The target is a STAS domain-containing protein from Betaproteobacteria.

Target sequence: MIRDAGDRIEVSGPLTLGKAREMLEAGSALIKRPETVFDLSRVKEVDSSGLTVVFGWVRAAKSQGKTARISNPPQNLLSLAALYGVTELLPLA

Starting nanobody, numbered sequentially along the chain: QVQLVESGGGLVQAGGSLRLSCAASERIFSTHNLGWFRQAPGKEREFVAAILVLFDIADYADSVKGRFTISRDNNKNTISLQMNSLKPEDTAVYYCAAVANEGDYKRVENVSHWGQGTQVTVSS

Folding the sequences together gives this model.
Amino acid sequence: MIRDAGDRIEVSGPLTLGKAREMLEAGSALIKRPETVFDLSRVKEVDSSGLTVVFGWVRAAKSQGKTARISNPPQNLLSLAALYGVTELLPLA
Amino acid sequence: QVQLVESGGGLVQAGGSLRLSCAASERIFSTHNLGWFRQAPGKEREFVAAILVLFDIADYADSVKGRFTISRDNNKNTISLQMNSLKPEDTAVYYCAAVANEGDYKRVENVSHWGQGTQVTVSS
């Protein structure tokens, strides 16, 4: 589930292969401000598709001349980023 | 069998532009991070740019950000490096490189396949 909380977009539920397209599309549709922050504090499950979704939000924002960042990344997202060598590329708020 | 073939190098005046291309085999193009390293005379080979296969994002060395753009063409299995606002310090042999998608793609030691290299010379 993805909810516009005004100052941020709250993300809940899994960032995994089975939900990736849904989460990418729902989050991308809420990119309306010059800067958007996706709050991941309620995300429990992540696989490599979760990284794809996060980078997909960044690309969606950039295509509109905007930025997207994440806050409160779960530890398993950080571990996957390290595995793929992309920790420095994470769009941390 | 040859996996990576570069083209597009040459001599250019400072401030000018060049576009490098690298053709990859279908298997390498779909399974590896692809990018460019360069080696100036008397220096070690260094990271320039890469496109990350799983995430479809690009990364650049600080020295080239804003001037160089890496892109890929899935129909031709090629990556390209558009080099704008070239400076004499960009003079080097440029190598196309393939790196497995796990680990640090910016490290020379992690490159699994190299092209033969193409010379870029920027005159002042």
């Amino acid at each position: 589930m993805i909810r516009d909380a005004g100052d941020r977009i709250e993300v809940s539920g899994p960032l995994t292969l089975g939900k990736a397209r849904e989460m990418l599309e729902a989050g991308s549709a809420l990119i309306k401000r010059p800067e958007t922050v996706f709050d991941l504090s309620r995300v429990k499950e992540v696989d490599s598709s979760g990284l794809t979704v996060v980078f997909g939000w960044v690309r969606a924002a950039k295509s509109q001349g905007k930025t997207a960042r994440i806050s409160n990344p779960p530890q398993n997202l950080l571990s996957l980023a390290a595995l793929y060598g992309v920790t420095e590329l994470l769009p941390l708020a | 069998q040859v996996q990576l073939v570069e083209s597009g190098g040459g001599l250019v005046q400072a401030g000018g532009s060049l576009r490098l291309s690298c053709a990859a085999s279908e298997r390498i193009f779909s399974t590896h991070n692809l990018g460019w390293f360069r080696q100036a005379p008397g220096k070690e080979r260094e990271f320039v740019a890469a496109i990350l296969v799983l995430f479809d994002i690009a990364d650049y060395a600080d020295s080239v950000k804003g001037r160089f753009t890496i892109s890929r063409d899935n129909n031709k299995n090629t990556i390209s490096l558009q080099m704008n606002s070239l400076k004499p310090e960009d003079t080097a042999v440029y190598y196309c490189a393939a790196v497995a998608n796990e680990g640090d793609y910016k490290r020379v030691e992690n490159v699994s396949h190299w092209g033969q290299g193409t010379q870029v010379t920027v005159s002042s």

Every structure and every change in binding described here is a prediction, not a measurement.

## L54I/D59S/G103S

Mutant L54I/D59S/G103S, modelled against the target, shows a loss in affinity. In the binder's CDR2, L54 rests against the target's Y84, which the branched isoleucine only grazes, while S59 keeps the contact with the target's L89. In CDR3, G103 makes a backbone-to-backbone hydrogen bond with the target's L83, and this disappears with serine, as does neighbouring E102's packing against L83. The binder's D56 gains a salt bridge to the target's R59, apparently too little to compensate. The starting design remains the parent.

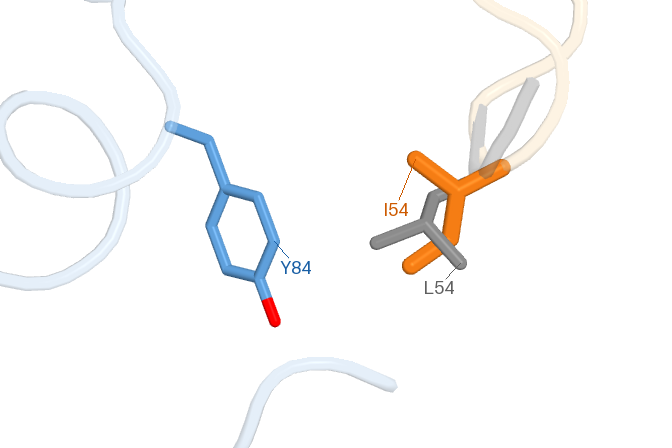
L54I beside the target's Y84, with the old side chain in gray, the new one in orange and target residues in blue. Here and below, any dashes link polar atoms that lie close in one sampled model; a bond that most other predictions lack is treated as absent in the text.

## Y105F

Introduced into the parent, Y105F has essentially no effect on predicted binding. This CDR3 ring skims the target's Y84, G85 and L89 with or without its hydroxyl, which suggests the hydroxyl contributes little. Elsewhere, the binder's D56 picks up the salt bridge to the target's R59, and the binder's F55 slips off the target's T52. The mutation is not kept.

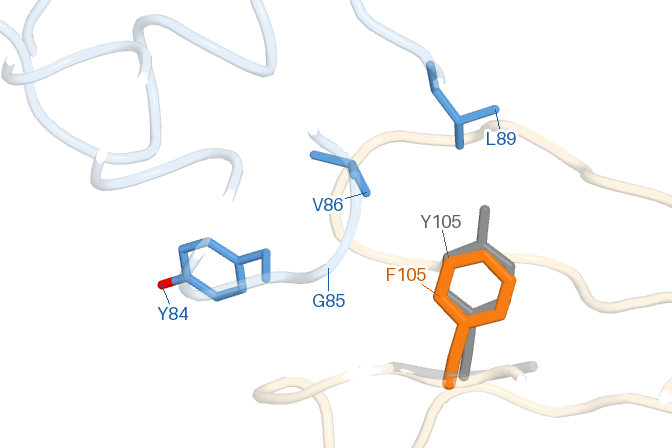
Y105F with the target's Y84, G85, V86 and L89.

## D56E

D56E leaves predicted binding about as it is. The binder's D56 meets the target's R59 through a backbone hydrogen bond, whereas the longer glutamate lies along the arginine and forms a salt bridge. The binder's N101 also settles against the target's Y84. An exposed charge pair has to compete with water, which may be why the better-looking contact brings no clear gain. The parent stays.

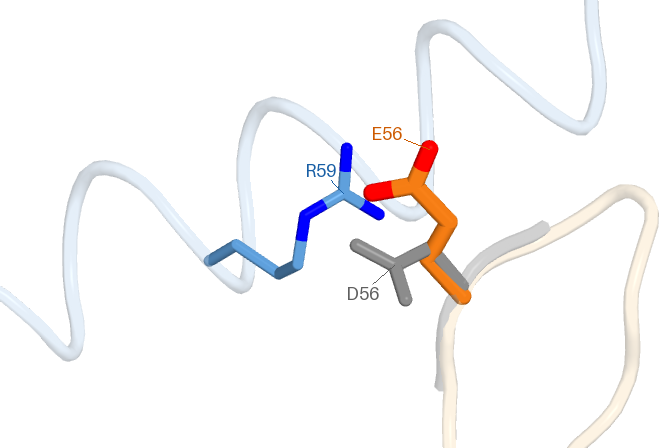
D56E and the target's R59.

## L54M/D56E/N101L

Mutant L54M/D56E/N101L shows a predicted gain in affinity. Flexible M54 takes over the leucine's place against the target's Y84, E56 again pairs with the target's R59, and L101 in CDR3 brushes Y84 as lightly as the asparagine does. Since D56E alone is neutral, the gain may come from the nonpolar changes around the tyrosine, or from the combination. This mutant becomes the parent.

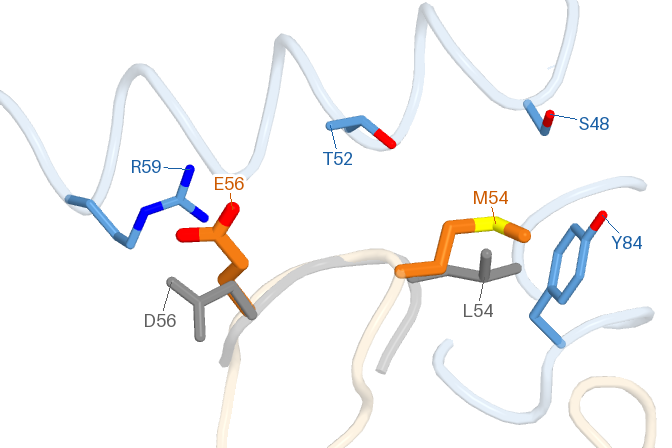
L54M and D56E with the target's S48, T52, R59 and Y84.

## F55L

In the new parent, F55L impairs predicted binding. The binder's F55, in CDR2, sits among the target's L51, T52, F55, Y84 and V86, a largely hydrophobic patch, and makes a backbone hydrogen bond with the target's R59. Leucine keeps that bond but no longer packs against T52 or Y84. It is suitably greasy, yet seems too small to fill the space a flat ring does. Phenylalanine stays.

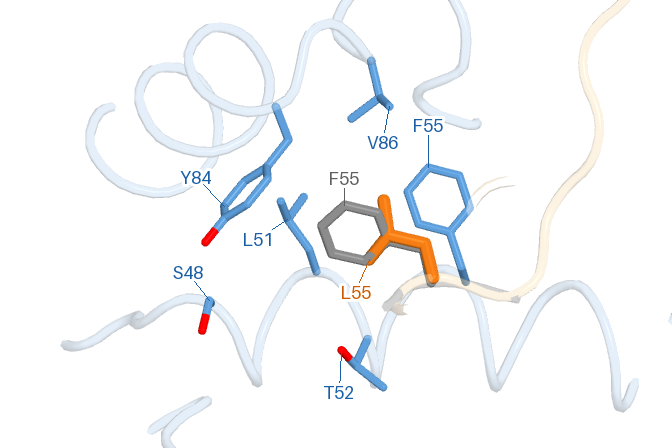
The binder's F55L among the target's S48, L51, T52, F55, Y84 and V86.

## S30R/E102R/Y105F/K106R

The predicted effect of S30R/E102R/Y105F/K106R is to strengthen binding. Position 30, in CDR1, makes no lasting contact as either residue. In CDR3, R102 holds on to the target's L83 but eases off Y84, and F105 leans more firmly on the target's L89. K106's salt bridge with the target's E88 is lost, and R106 has no stable partner in this model.

These contacts do not readily explain the gain. The binder becomes more positive, which might suit the region around the target's E88, but no single mutation can take the credit. All four carry forward into the new parent.

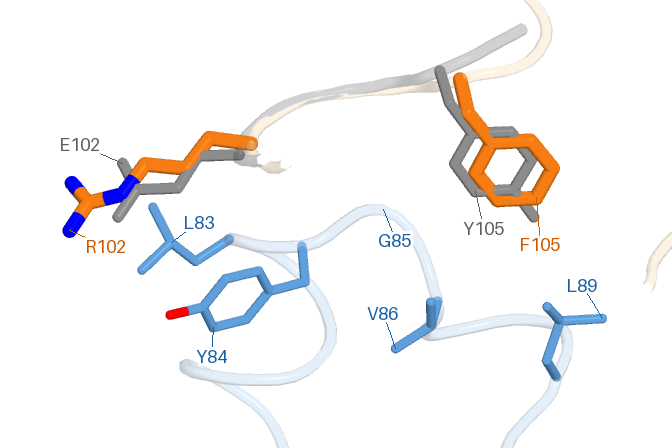
Y105F and E102R with the target's L83, Y84, G85, V86 and L89.

## I57Y

Mutant I57Y shows a large predicted loss in affinity. The binder's I57, in CDR2, nestles against the target's F55 and L89, and tyrosine touches the same residues. The contacts alone therefore don't account for the drop, though a long ring with a polar tip may fit poorly where a compact hydrocarbon sits. The parent is unchanged.

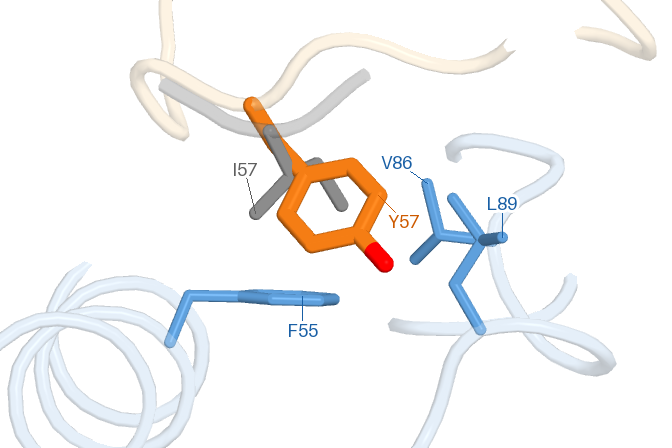
I57Y with the target's F55, V86 and L89.

## V99M

Introduced into the parent, V99M improves predicted binding. Neither valine nor methionine at this position, near the start of CDR3, keeps in contact with the target. The effect is presumably indirect, perhaps through support for the loop that carries the binder's residues 102 to 106. The V99M mutant is now the parent.

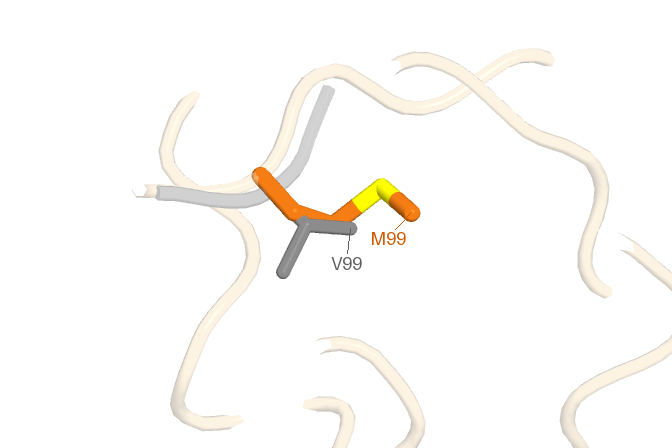
V99M, with no target residue close enough to be drawn.

## F105L

F105L sharply weakens predicted binding. In the current parent, the binder's F105 lies lightly across the target's Y84, G85, V86 and L89, and neighbouring R106 hydrogen-bonds to the backbone of G85. Leucine only grazes G85, and the R106 bond disappears. The ring's contacts look modest, but it may both cover this surface and help hold CDR3 in place. F105 is retained.

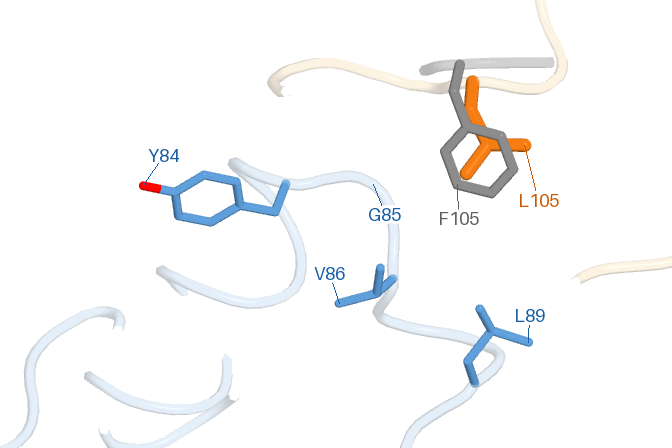
F105L with the target's Y84, G85, V86 and L89.

## F55V

Mutant F55V, modelled against the target, shows a large loss in affinity. Valine still reaches the target's L51 and F55 and keeps the backbone bond to R59, but gives up T52, Y84 and V86. The binder's L101 moves closer to the target's Y84 without rescuing the result. Together with F55L, this suggests that the less of the patch the side chain fills, the more it costs. The parent stays.

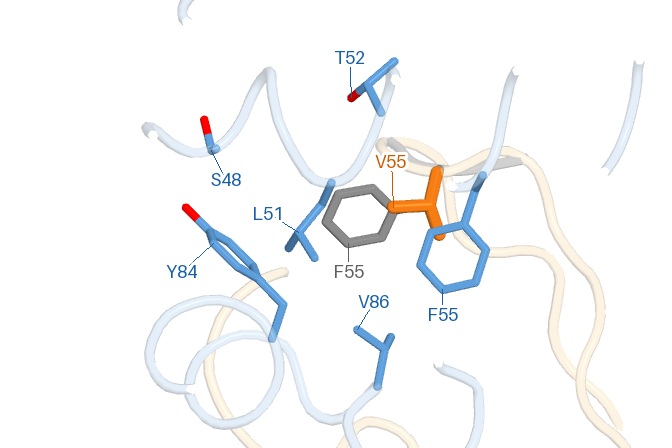
The binder's F55V among the target's S48, L51, T52, F55, Y84 and V86.

## L52R/L101V/R102A

In this binder, L52R/L101V/R102A severely impairs predicted binding. No reliable bound arrangement emerges, so only the parent's contacts can guide us. There, L52 in CDR2 sits at the edge of the target's V86 and L89, L101 brushes the target's Y84, and R102 lies against L83 and Y84. A charge beside hydrophobic residues and a side chain cut back to alanine are both plausible causes. None of the mutations is kept.

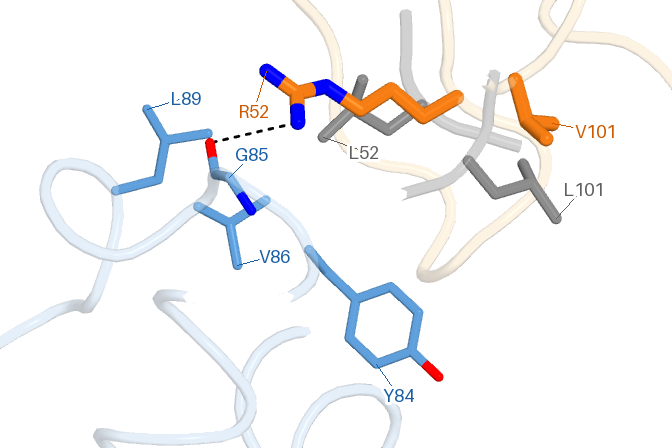
L52R and L101V with the target's Y84, G85, V86 and L89.

## I57S

I57S is predicted to weaken binding greatly. Small, polar serine hardly reaches the target's F55 and L89, where isoleucine fits snugly, and the binder's F105 pressing closer to the target's G85 does not make up for it. With both a larger and a smaller residue faring badly, position 57 appears to need a hydrophobic side chain of a particular size. Isoleucine stays.

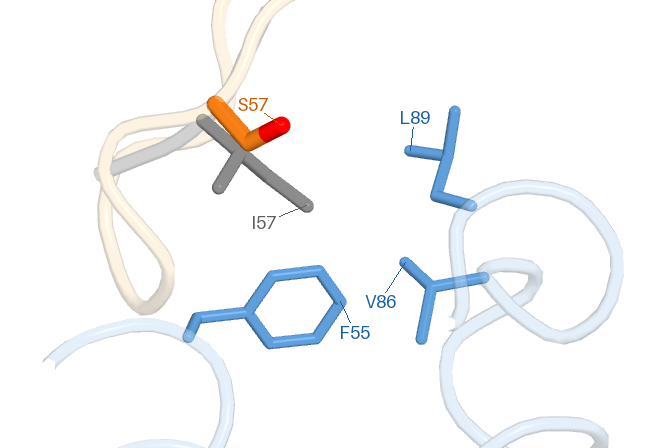
I57S with the target's F55, V86 and L89.

## L52Q/F55N/D59T/L101Y

Mutant L52Q/F55N/D59T/L101Y shows a large predicted loss in affinity, and its position on the target is uncertain. Polar amides replace the binder's L52 and F55, which both face hydrophobic target residues. The other mutations alter D59, next to the target's L89, and L101, next to Y84. F55N is a natural suspect given the earlier results at that position, although it is not isolated here. The parent is unchanged.

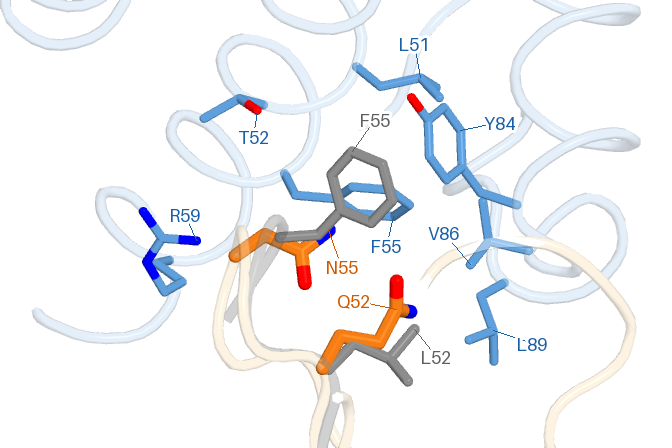
The binder's F55N and L52Q, with the mutant laid onto the parent's pose, near the target's L51, T52, F55, R59, Y84, V86 and L89.

## I57V/R102L/G103L

Introduced together, I57V/R102L/G103L greatly impair predicted binding. V57 still meets the target's F55 and L89, and L102 still lies against the target's L83 and Y84. The visible casualty is the backbone hydrogen bond from the binder's G103 to L83, also lost in the mutant containing G103S. Glycine may allow a backbone shape or close approach that other residues cannot, though the smaller valine could contribute to the loss too. The mutant is set aside.

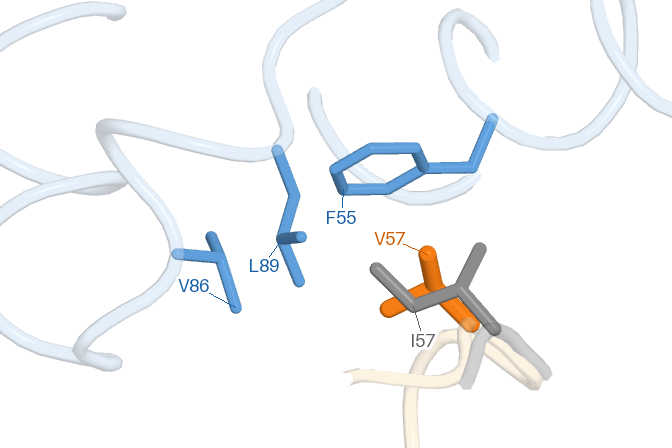
I57V with the target's F55, V86 and L89.

## I57L/D59H/F105Y

The predicted effect of I57L/D59H/F105Y is weaker binding. L57 keeps its contacts with the target's F55 and L89, H59 reaches the target's E88 as well as L89, and Y105 skims the same surface as phenylalanine. However, the binder's R106 loses its hydrogen bond to the target's G85. Swapping tyrosine and phenylalanine at 105 is neutral in the starting design, so suspicion leans toward the CDR2 changes, without settling the matter. The parent stays.

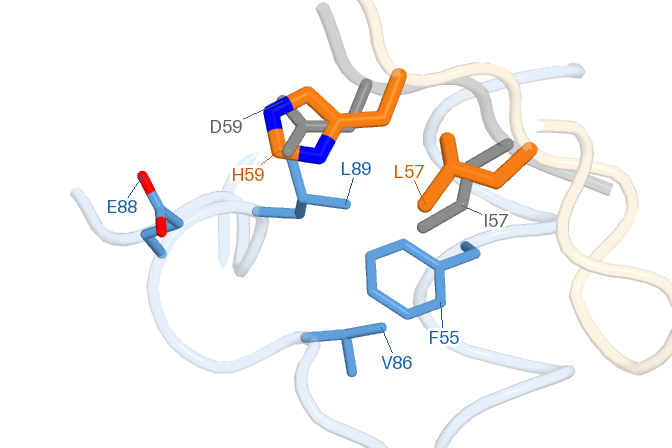
I57L and D59H with the target's F55, V86, E88 and L89.

## R102I

Mutant R102I shows no real change in predicted affinity. Isoleucine rests against the target's L83 and Y84 just as arginine does, and as glutamate does in the starting design. This contact seems to use the carbon portion of the binder's side chain, with no need for a positive charge. With nothing gained, R102 remains.

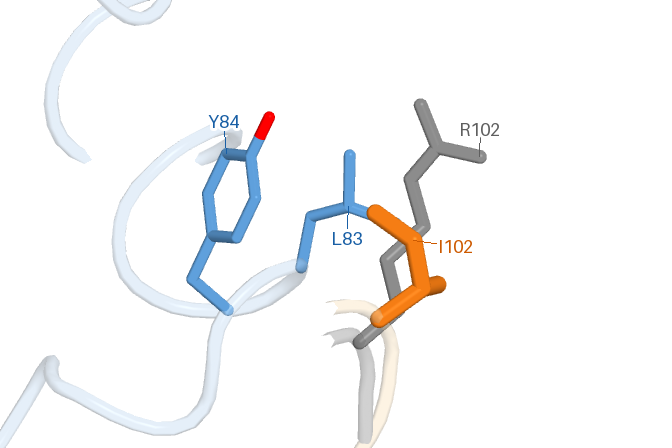
R102I with the target's L83 and Y84.

## R106D

In the parent, R106D badly impairs predicted binding. The binder's arginine donates a hydrogen bond to the backbone of the target's G85, while the short aspartate finds no lasting partner. It also brings a negative charge near the target's E88, the residue that pairs with K106 in the starting design, so repulsion may add to the cost. The binder's F105 settles more closely on G85 and L89, but that is not enough, and arginine stays.

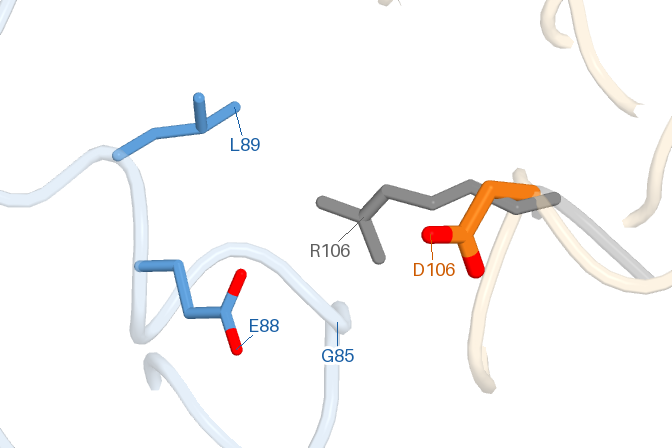
R106D with the target's G85, E88 and L89.

## L101V

L101V leaves predicted binding essentially as it is. Both side chains make only glancing contact with the target's Y84, so the exact size of this one seems to matter little. The result also points to L52R, R102A or both as the source of the large loss in L52R/L101V/R102A. The parent keeps its leucine.

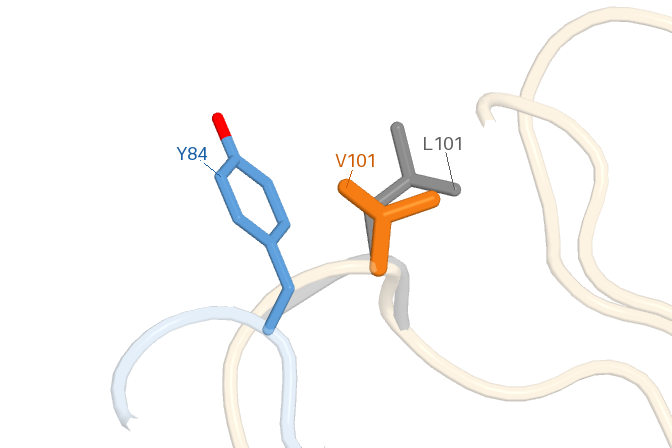
L101V beside the target's Y84.

## L52F/D59I/F105P/R106V

Mutant L52F/D59I/F105P/R106V shows a large predicted loss in affinity. In CDR2, F52 makes fuller contact with the target's V86 and L89 than leucine does, and I59 stays against L89. In CDR3, proline only grazes the target's G85, and V106 cannot supply arginine's hydrogen bond to it. The earlier single mutations at 105 and 106 make these the likelier culprits, and they could mask any benefit from F52. The mutant is not kept.

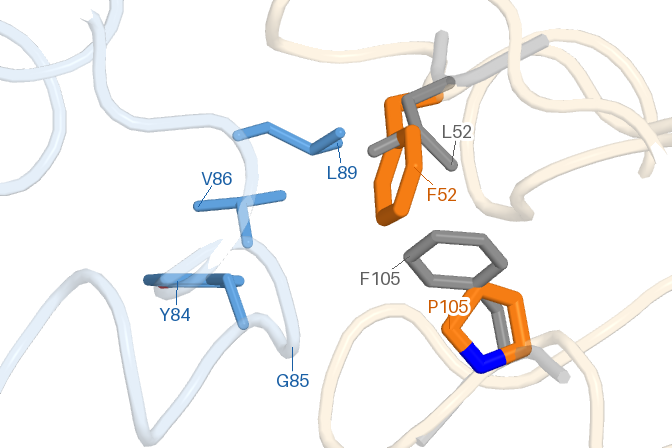
L52F and F105P with the target's Y84, G85, V86 and L89.

## What this target wants

The best design is S30R/L54M/D56E/V99M/N101L/E102R/Y105F/K106R. It is predicted to bind far better than the starting nanobody, with a confidently modelled interface.

Final sequence: QVQLVESGGGLVQAGGSLRLSCAASERIFRTHNLGWFRQAPGKEREFVAAILVMFEIADYADSVKGRFTISRDNNKNTISLQMNSLKPEDTAVYYCAAMALRGDFRRVENVSHWGQGTQVTVSS

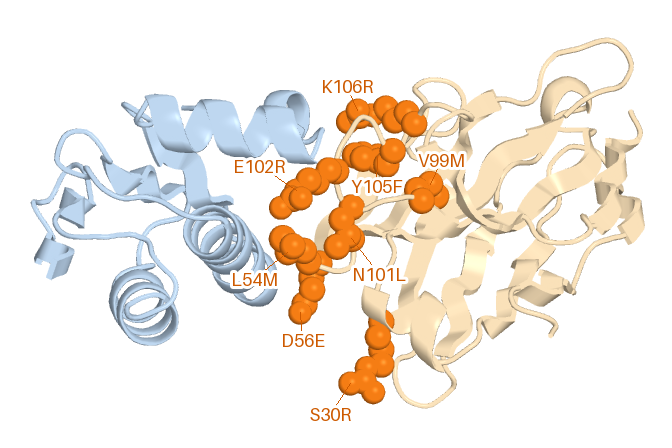
The final complex, with the target in pale blue, the binder in pale orange and the side chains that differ from the start as orange spheres.

The predictions favor a closely fitted hydrophobic core in CDR2. That means phenylalanine at binder position 55 to fill the patch formed by the target's L51, T52, F55, Y84 and V86, and isoleucine at 57 against the target's F55 and L89. Beside them, the best design has M54 on the target's Y84 and E56 paired with the target's R59, although that glutamate brings no gain alone.

In CDR3, they favor glycine at 103 for the backbone bond to the target's L83, an aromatic ring at 105, and a long, positive hydrogen-bond donor at 106 near the target's G85 and E88. Methionine at 99 helps without a direct contact. There is more freedom at 101, which accepts leucine or valine, and at 102, which accepts arginine or isoleucine.

The changes to avoid, on these predictions, are shrinking the side chain at 55, making 57 bulky or small and polar, removing the ring at 105, and placing an acid at 106. Replacing G103 or putting a polar residue at 52 also looks risky, though those changes appear only alongside other mutations.